User: The target is a TIGR02444 family protein from Thioalkalivibrio, possibly a single domain of it: MPDTRATGDFWSFAETAWNDPALRERLMAWQDHHGADVIRVLFAAWHPGPLAADDLDRLHARARDWSTRATLRIRALRRRLHTPERHALYRALLELELRAEHLGALHLLQECPPPAAAAAPNRRPRADTIGERLARLEPGLPPDERTRGAAELAAIPDPD

The starting binder is a nanobody: EVQLLESGGGEVQPGGSLRLSCAASGFTSSYDIMSWYRQAPGKQREWVSTIFFSGRTLYAESVKGRFTISRDNAKNTLYLQMSSLRAEDTAVYYCARRPPFGGYGPDDNLEVWGQGTLVTVKP

Backbone model:
């Protein structure tokens, strides 16, 4: 199991990114138009490394397996129930879907834990490293989107 | 449909304290990201504080150490405890709800704002 510090560090980074309106808009567009998984994208932008090609392949496979078996099935059912008379059920399924997505993040941390640190994390990956990771983790992203987004992701400020 | 209703504003002396509340009704998630913003007369709306599902909080530099954001998910209520109030804190305070990661649907993607509650700190 990943340690509590690594999990907290990842979520603090992800929350900082999601708090930025422009980044949130880009990440939602990637998800809606290119099939990107926002948690995988943020993991790629956060992980201090190293992540070899084999690591990236395992991350991709692990994330896709969980999404296919759980998250996407819950989402499909939730979307079929989007009517006023089923509002309470829709709401419960959305809560379950969000929990499944957050568990997906724990799977990534388990698969490729960051190096243990005696203090705060030392370094975030540079834009070119993020771009290389995204090319493998999110193959549906067009190369120009990937390059622009990697630069933006590299610029996310460290959490306070 | 999510609706937000702020309360708890009023007049206060410099150095005083107030507690703002924001009651949420309609479709909400415990994963919602909740924030406070404020708008002083003649100025742009500015961010004050955010709380995430994890309990992690963020604050604008101008309010760090003086304001505390909290939430009660069982009551669907967001709070802002303000202390050591100054004249520059005079503003209409708004709560806002933003969608979490992955929440997709008409109600899930909407950024929702309350109508605001006025806080006046006497000069």
């Amino acid at each position: 199991m990943p340690d509590t510090r690594a999990t907290g560090d990842f979520w603090s980074f992800a929350e900082t990114a999601w708090n930025d309106p422009a980044l949130r808009e880009r990440l939602m567009a990637w998800q809606d138009h290119h099939g990107a998984d926002v948690i995988r994208v943020l993991f790629a932008a956060w992980h201090p490394g190293p992540l070899a090609a084999d690591d990236l392949d395992r991350l991709h496979a692990r994330a896709r397996d969980w999404s296919t078996r759980a998250t996407l099935r819950i989402r499909a059912l939730r979307r079929r129930l989007h009517t006023p008379e089923r509002h309470a059920l829709y709401r419960a399924l959305l809560e379950l879907e969000l929990r499944a997505e957050h568990l997906g993040a724990l799977h990534l941390l388990q698969e490729c834990p960051p190096p243990a640190a005696a203090a705060a994390p030392n370094r975030r990956p540079r834009a070119d490293t993020i771009g290389e990771r995204l090319a493998r983790l999110e193959p549906g992203l067009p190369p120009d989107e990937r390059t622009r987004g990697a630069a933006e992701l590299a610029a996310i400020p460290d959490p306070d | 449909e999510v609706q937000l209703l702020e309360s708890g504003g009023g007049e206060v002396q410099p150095g005083g304290s107030l507690r703002l509340s924001c009651a949420a009704s309609g479709f909400t998630s415990s994963y919602d990201i909740m924030s406070w913003y404020r708008q002083a007369p003649g100025k742009q709306r500015e961010w004050v504080s955010t709380i995430f599902f994890s309990g992690r909080t963020l604050y604008a530099e101008s309010v760090k150490g003086r304001f505390t954001i909290s939430r009660d998910n069982a009551k669907n209520t967001l709070y802002l405890q303000m202390s050591s109030l100054r004249a520059e804190d005079t503003a209409v305070y708004y709560c806002a709800r933003r969608p979490p990661f992955g929440g997709y649907g008409p109600d899930d993607n909407l950024e929702v704002w309350g109508q605001g509650t006025l806080v006046t700190v006497k000069p």

Where does it sit?

Model: Against the target's helices. Numbering each chain sequentially, CDR1 meets target Arg91, Glu95 and Leu98, CDR2 faces target Glu15 and Asn19, and CDR3 reaches target Trp18 and Arg78. Every structure and outcome here is a computational prediction, not a measurement.

User: What do the binder edits F27D and Y31T do?

Model: They are predicted to be tolerated, without gain, so the start remains the best design so far. The binder loses its aromatic packing around target Arg91 and Leu98, and its Ser30 stops hydrogen bonding to target Glu95. New packing against target Asn19 and Ile39 may compensate.

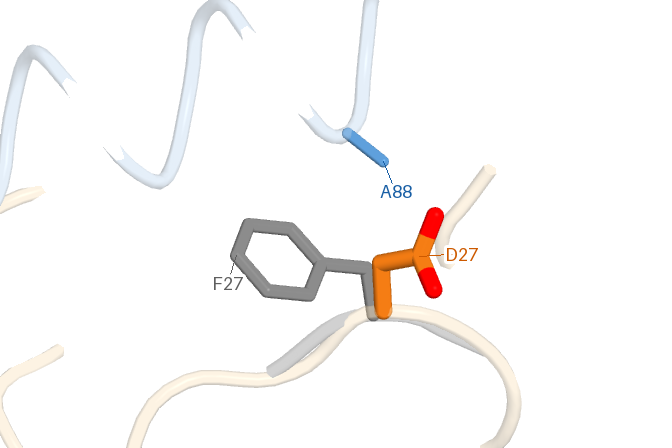
F27D near target Ala88, with the old binder overlaid on the new pose (old side chain gray, new orange, target residues blue). In every panel, a dashed line is a polar contact in that particular model; only those that persist from model to model count as bonds in the text.

User: And P99L with D108E?

Model: This trial comes out level in the prediction and is not kept. Binder Leu99 retains the backbone hydrogen bond to target Trp18, while the longer acid at 108 still forms a salt bridge with target Arg78 and a hydrogen bond with target Tyr90.

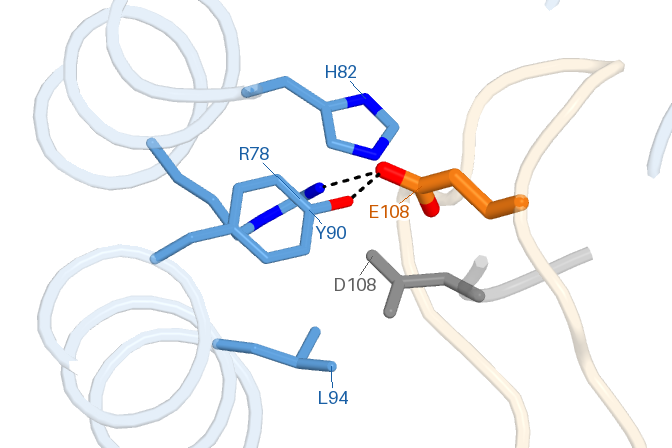
D108E with target Arg78 and Tyr90.

User: What about T28E and R56Y?

Model: They are predicted to be harmless but no help, and are dropped. The pose changes: binder position 28 lets go of target Arg91, and position 56 trades polar bonds to target Ser12, Glu15 and Thr16 for packing against target Arg99.

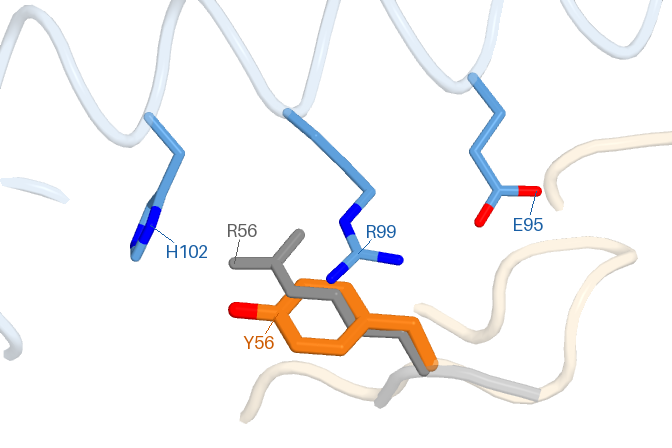
R56Y near target Arg99, with the old binder overlaid on the new pose.

User: How do F52R and P106T fare?

Model: They are predicted to destabilize the complex greatly. Binder Phe52 rests against target Glu15 and Asn19, whereas binder Pro106 has no steady contact. The variant cannot be placed reliably; a poorly fitting arginine or a loosened CDR3 could be responsible.

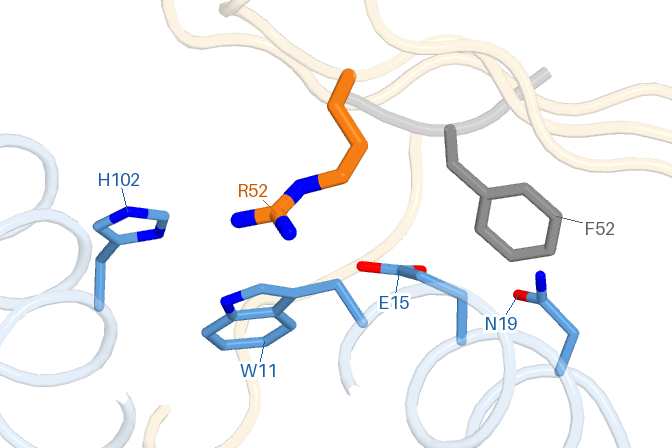
F52R with target Glu15 and Asn19.

User: T28V with F101K?

Model: The pair comes out behind in the prediction, with no dependable pose. Valine lacks the hydroxyl that bonds to target Arg91, and lysine brings charge to a ring's place against target Trp11, Ala14 and Trp18. Either could hurt.

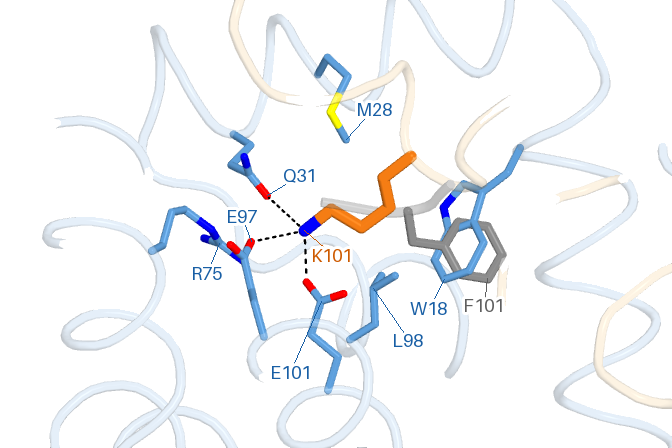
F101K with target Trp18, Met28 and Leu98.

User: What happens with R56Q and Y104F?

Model: They are predicted to be very damaging, leaving the pose uncertain. Glutamine cannot keep binder Arg56's salt bridge to target Glu15, which may matter. Binder Tyr104 only grazes target Gln31, Arg78 and Arg79, but its edit cannot be excluded as a cause.

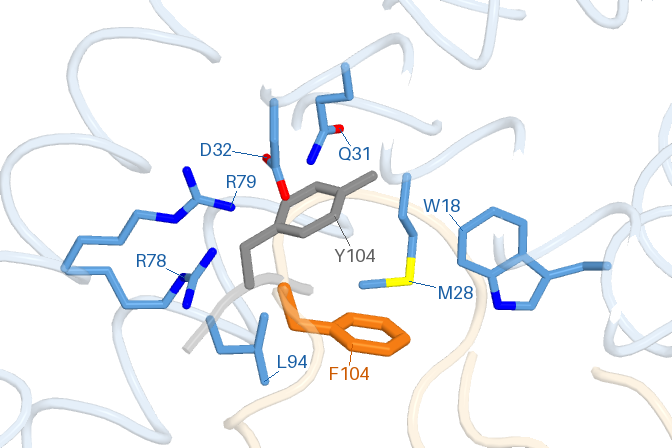
Y104F with target Gln31, Arg78 and Arg79.

User: And Y31D with G102A?

Model: This trial falls far behind in the prediction, without a settled pose. An acid replaces a ring lying against target Glu95, so repulsion is plausible. Alanine might also restrict the loop where binder Gly102 skims target Gln31 and Leu98.

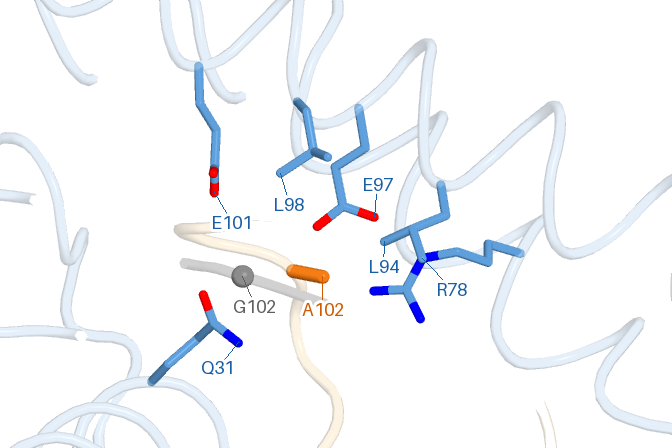
G102A with target Gln31, Leu98 and Glu101.

User: What of T28Q and P99M?

Model: Together they are predicted to be very harmful, and no reliable pose emerges. The original residues hydrogen bond to target Arg91 and Trp18, yet both positions accept other replacements, so the contacts do not explain this.

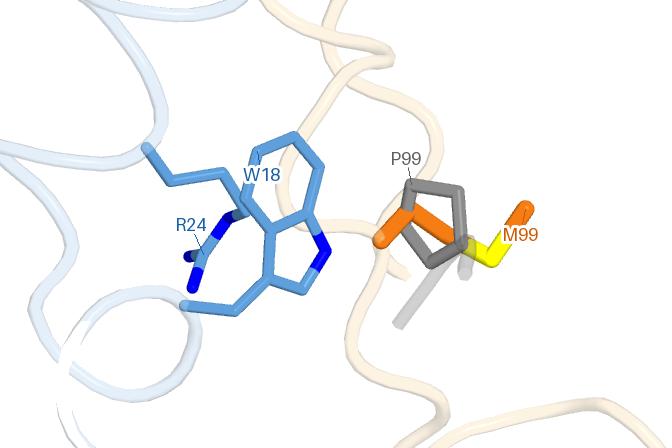
P99M near target Trp18 and Arg24, overlaid on the earlier design's pose.

User: Y31E and G105Q?

Model: They are predicted to destabilize the complex severely, leaving its arrangement unclear. Binder Gly105 only brushes target Arg78, though its flexibility may count. Threonine is tolerated at binder position 31 while both trials with acids suffer, suggesting repulsion from target Glu95.

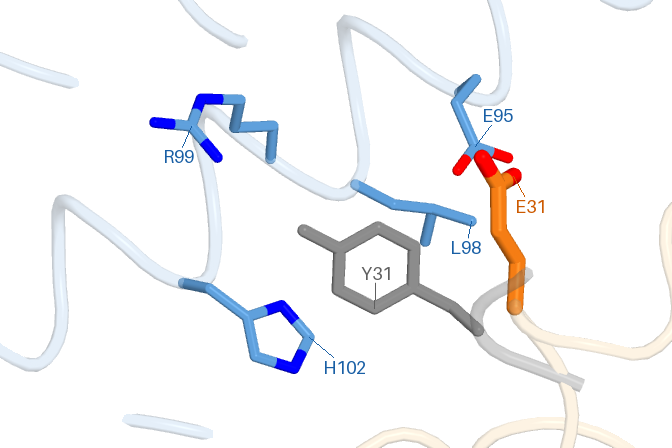
Y31E near target Glu95 and Arg99, overlaid on the earlier design's pose.

User: How about T28E with F53Y?

Model: The variant comes out far behind in the prediction, with no trustworthy pose, so the start still stands. T28E is tolerated alongside R56Y, which casts suspicion on the hydroxyl added where binder Phe53 meets target His102, though that earlier trial has a different pose.

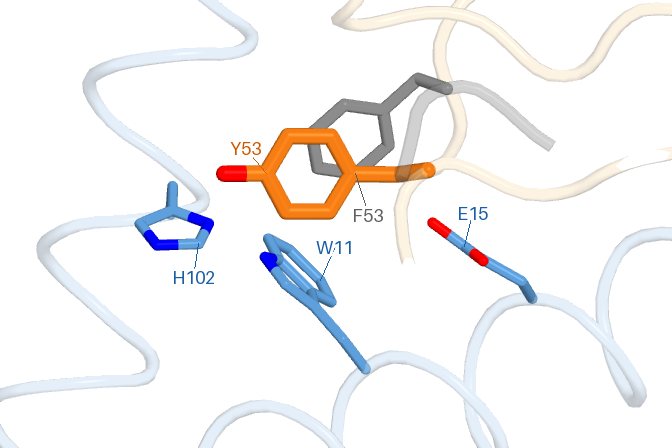
F53Y with target Trp11, Glu15 and His102.

User: What does I33F do alone?

Model: It is predicted to stabilize the complex, giving a new best design so far. Binder Ile33 touches target Trp18; the larger ring reaches target Glu15 too, probably filling the space better. Elsewhere, binder Asp108 gains a salt bridge to target Arg79, while binder Phe27 loses some packing.

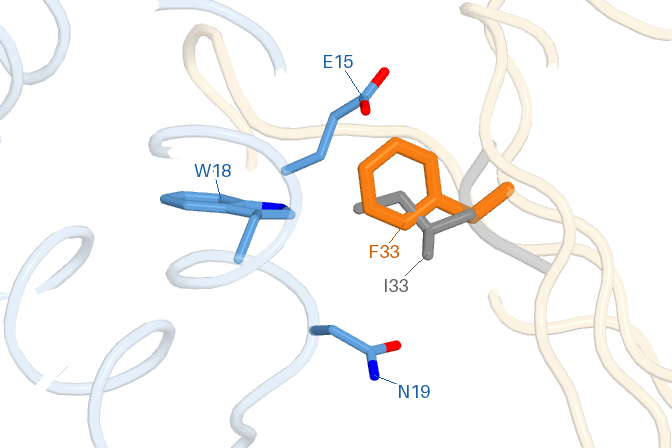
I33F with target Glu15, Trp18 and Asn19.

User: On that design, what about F52G and R98L?

Model: They are predicted to be advantageous, and both carry forward. Leucine keeps the packing against target Arg24 without setting two positive charges together. Glycine gives up most contact at 52 but may make room for binder Phe53, which gains packing and a backbone hydrogen bond with target Glu15. Neither edit can take sole credit.

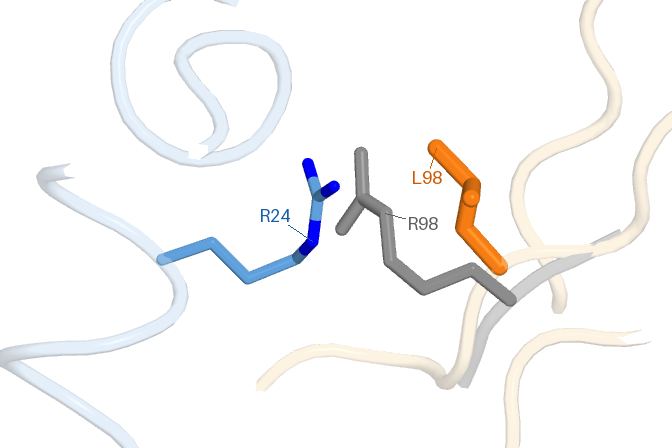
R98L beside target Arg24, with the old binder overlaid on the new pose.

User: And T50Y?

Model: That edit is predicted to be highly damaging and is discarded. Binder Thr50 hydrogen bonds to target Asn19. Tyrosine bonds to target Glu15 instead, and binder Leu58 loses its contact with target Asn19, so the ring may be too bulky here.

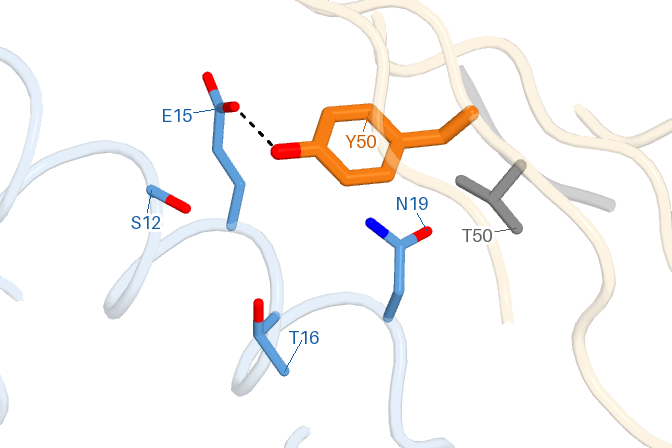
T50Y with target Glu15 and Asn19.

User: What about F101V with D108L?

Model: The pair comes out ahead in the prediction and joins the best design so far. Binder Val101 packs less widely than phenylalanine, but holds target Trp18 and adds a backbone hydrogen bond to target His102. Binder Leu108 lies against target Leu94 and Leu98, while binder Asp107 takes over the hydrogen bond to target Tyr90. Covering those leucines plausibly helps, though the edits are not separated.

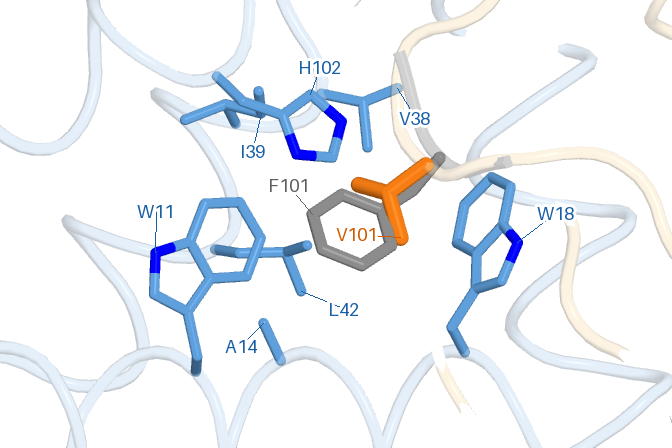
F101V with target Trp11, Trp18 and His102.

User: How does S54D fare?

Model: It is predicted to be very harmful, with no convincing pose. Binder Ser54 hydrogen bonds to target Glu15 through both backbone and side chain, and aspartate probably repels that acid.

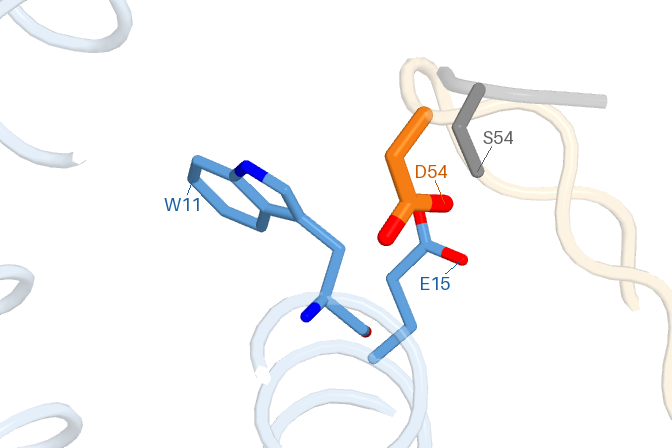
S54D near target Trp11 and Glu15, overlaid on the earlier design's pose.

User: And R56T with L58N?

Model: They are predicted to destabilize the complex and are not kept. Binder Thr56 holds target Ser12 but lacks arginine's hydrogen bond to target Thr16. Binder positions 58 and 47 both stop packing against target Asn19. These losses may outweigh new CDR3 contacts.

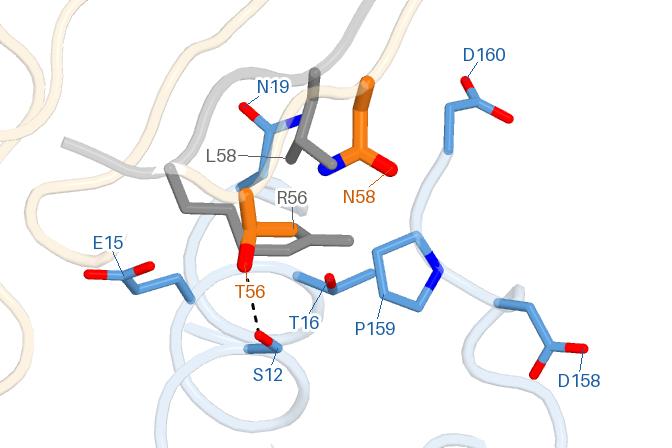
R56T and L58N with target Ser12, Thr16 and Asn19.

User: Which design is best overall?

Model: The one carrying I33F, F52G, R98L, F101V and D108L, which comes out far ahead of the start in the prediction, with a confidently modelled interface: EVQLLESGGGEVQPGGSLRLSCAASGFTSSYDFMSWYRQAPGKQREWVSTIGFSGRTLYAESVKGRFTISRDNAKNTLYLQMSSLRAEDTAVYYCARLPPVGGYGPDLNLEVWGQGTLVTVKP

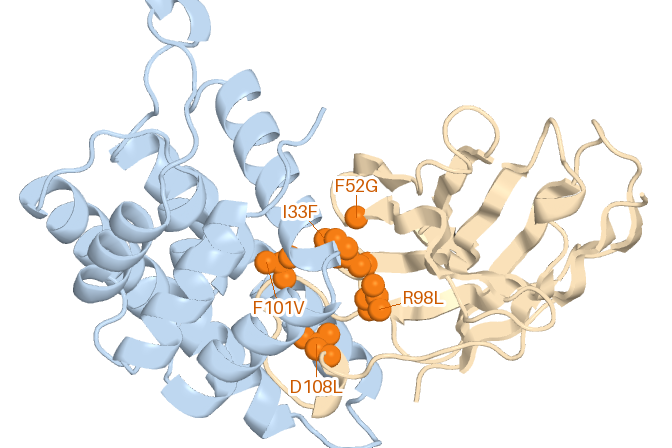
The final complex, target pale blue and binder pale orange, with side chains that differ from the start as orange spheres.

User: What does this target want from a binder?

Model: The predictions favor nonpolar contact with its helices: binder Phe33 and Val101 on target Trp18, binder Leu108 on target Leu94 and Leu98, and an uncharged leucine at binder position 98 beside target Arg24. Of these, only Phe33's benefit is isolated.

They also favor small hydrogen-bonding side chains, binder Thr50 and Ser54, facing target Asn19 and Glu15, with glycine at binder position 52 and binder Phe53, Arg56 and Leu58 retained. They disfavor a bulky ring at binder position 50 and an acid at 54. Less certainly, since the edits come in pairs, they argue against acids at 31 and positive charges at 52 or 101.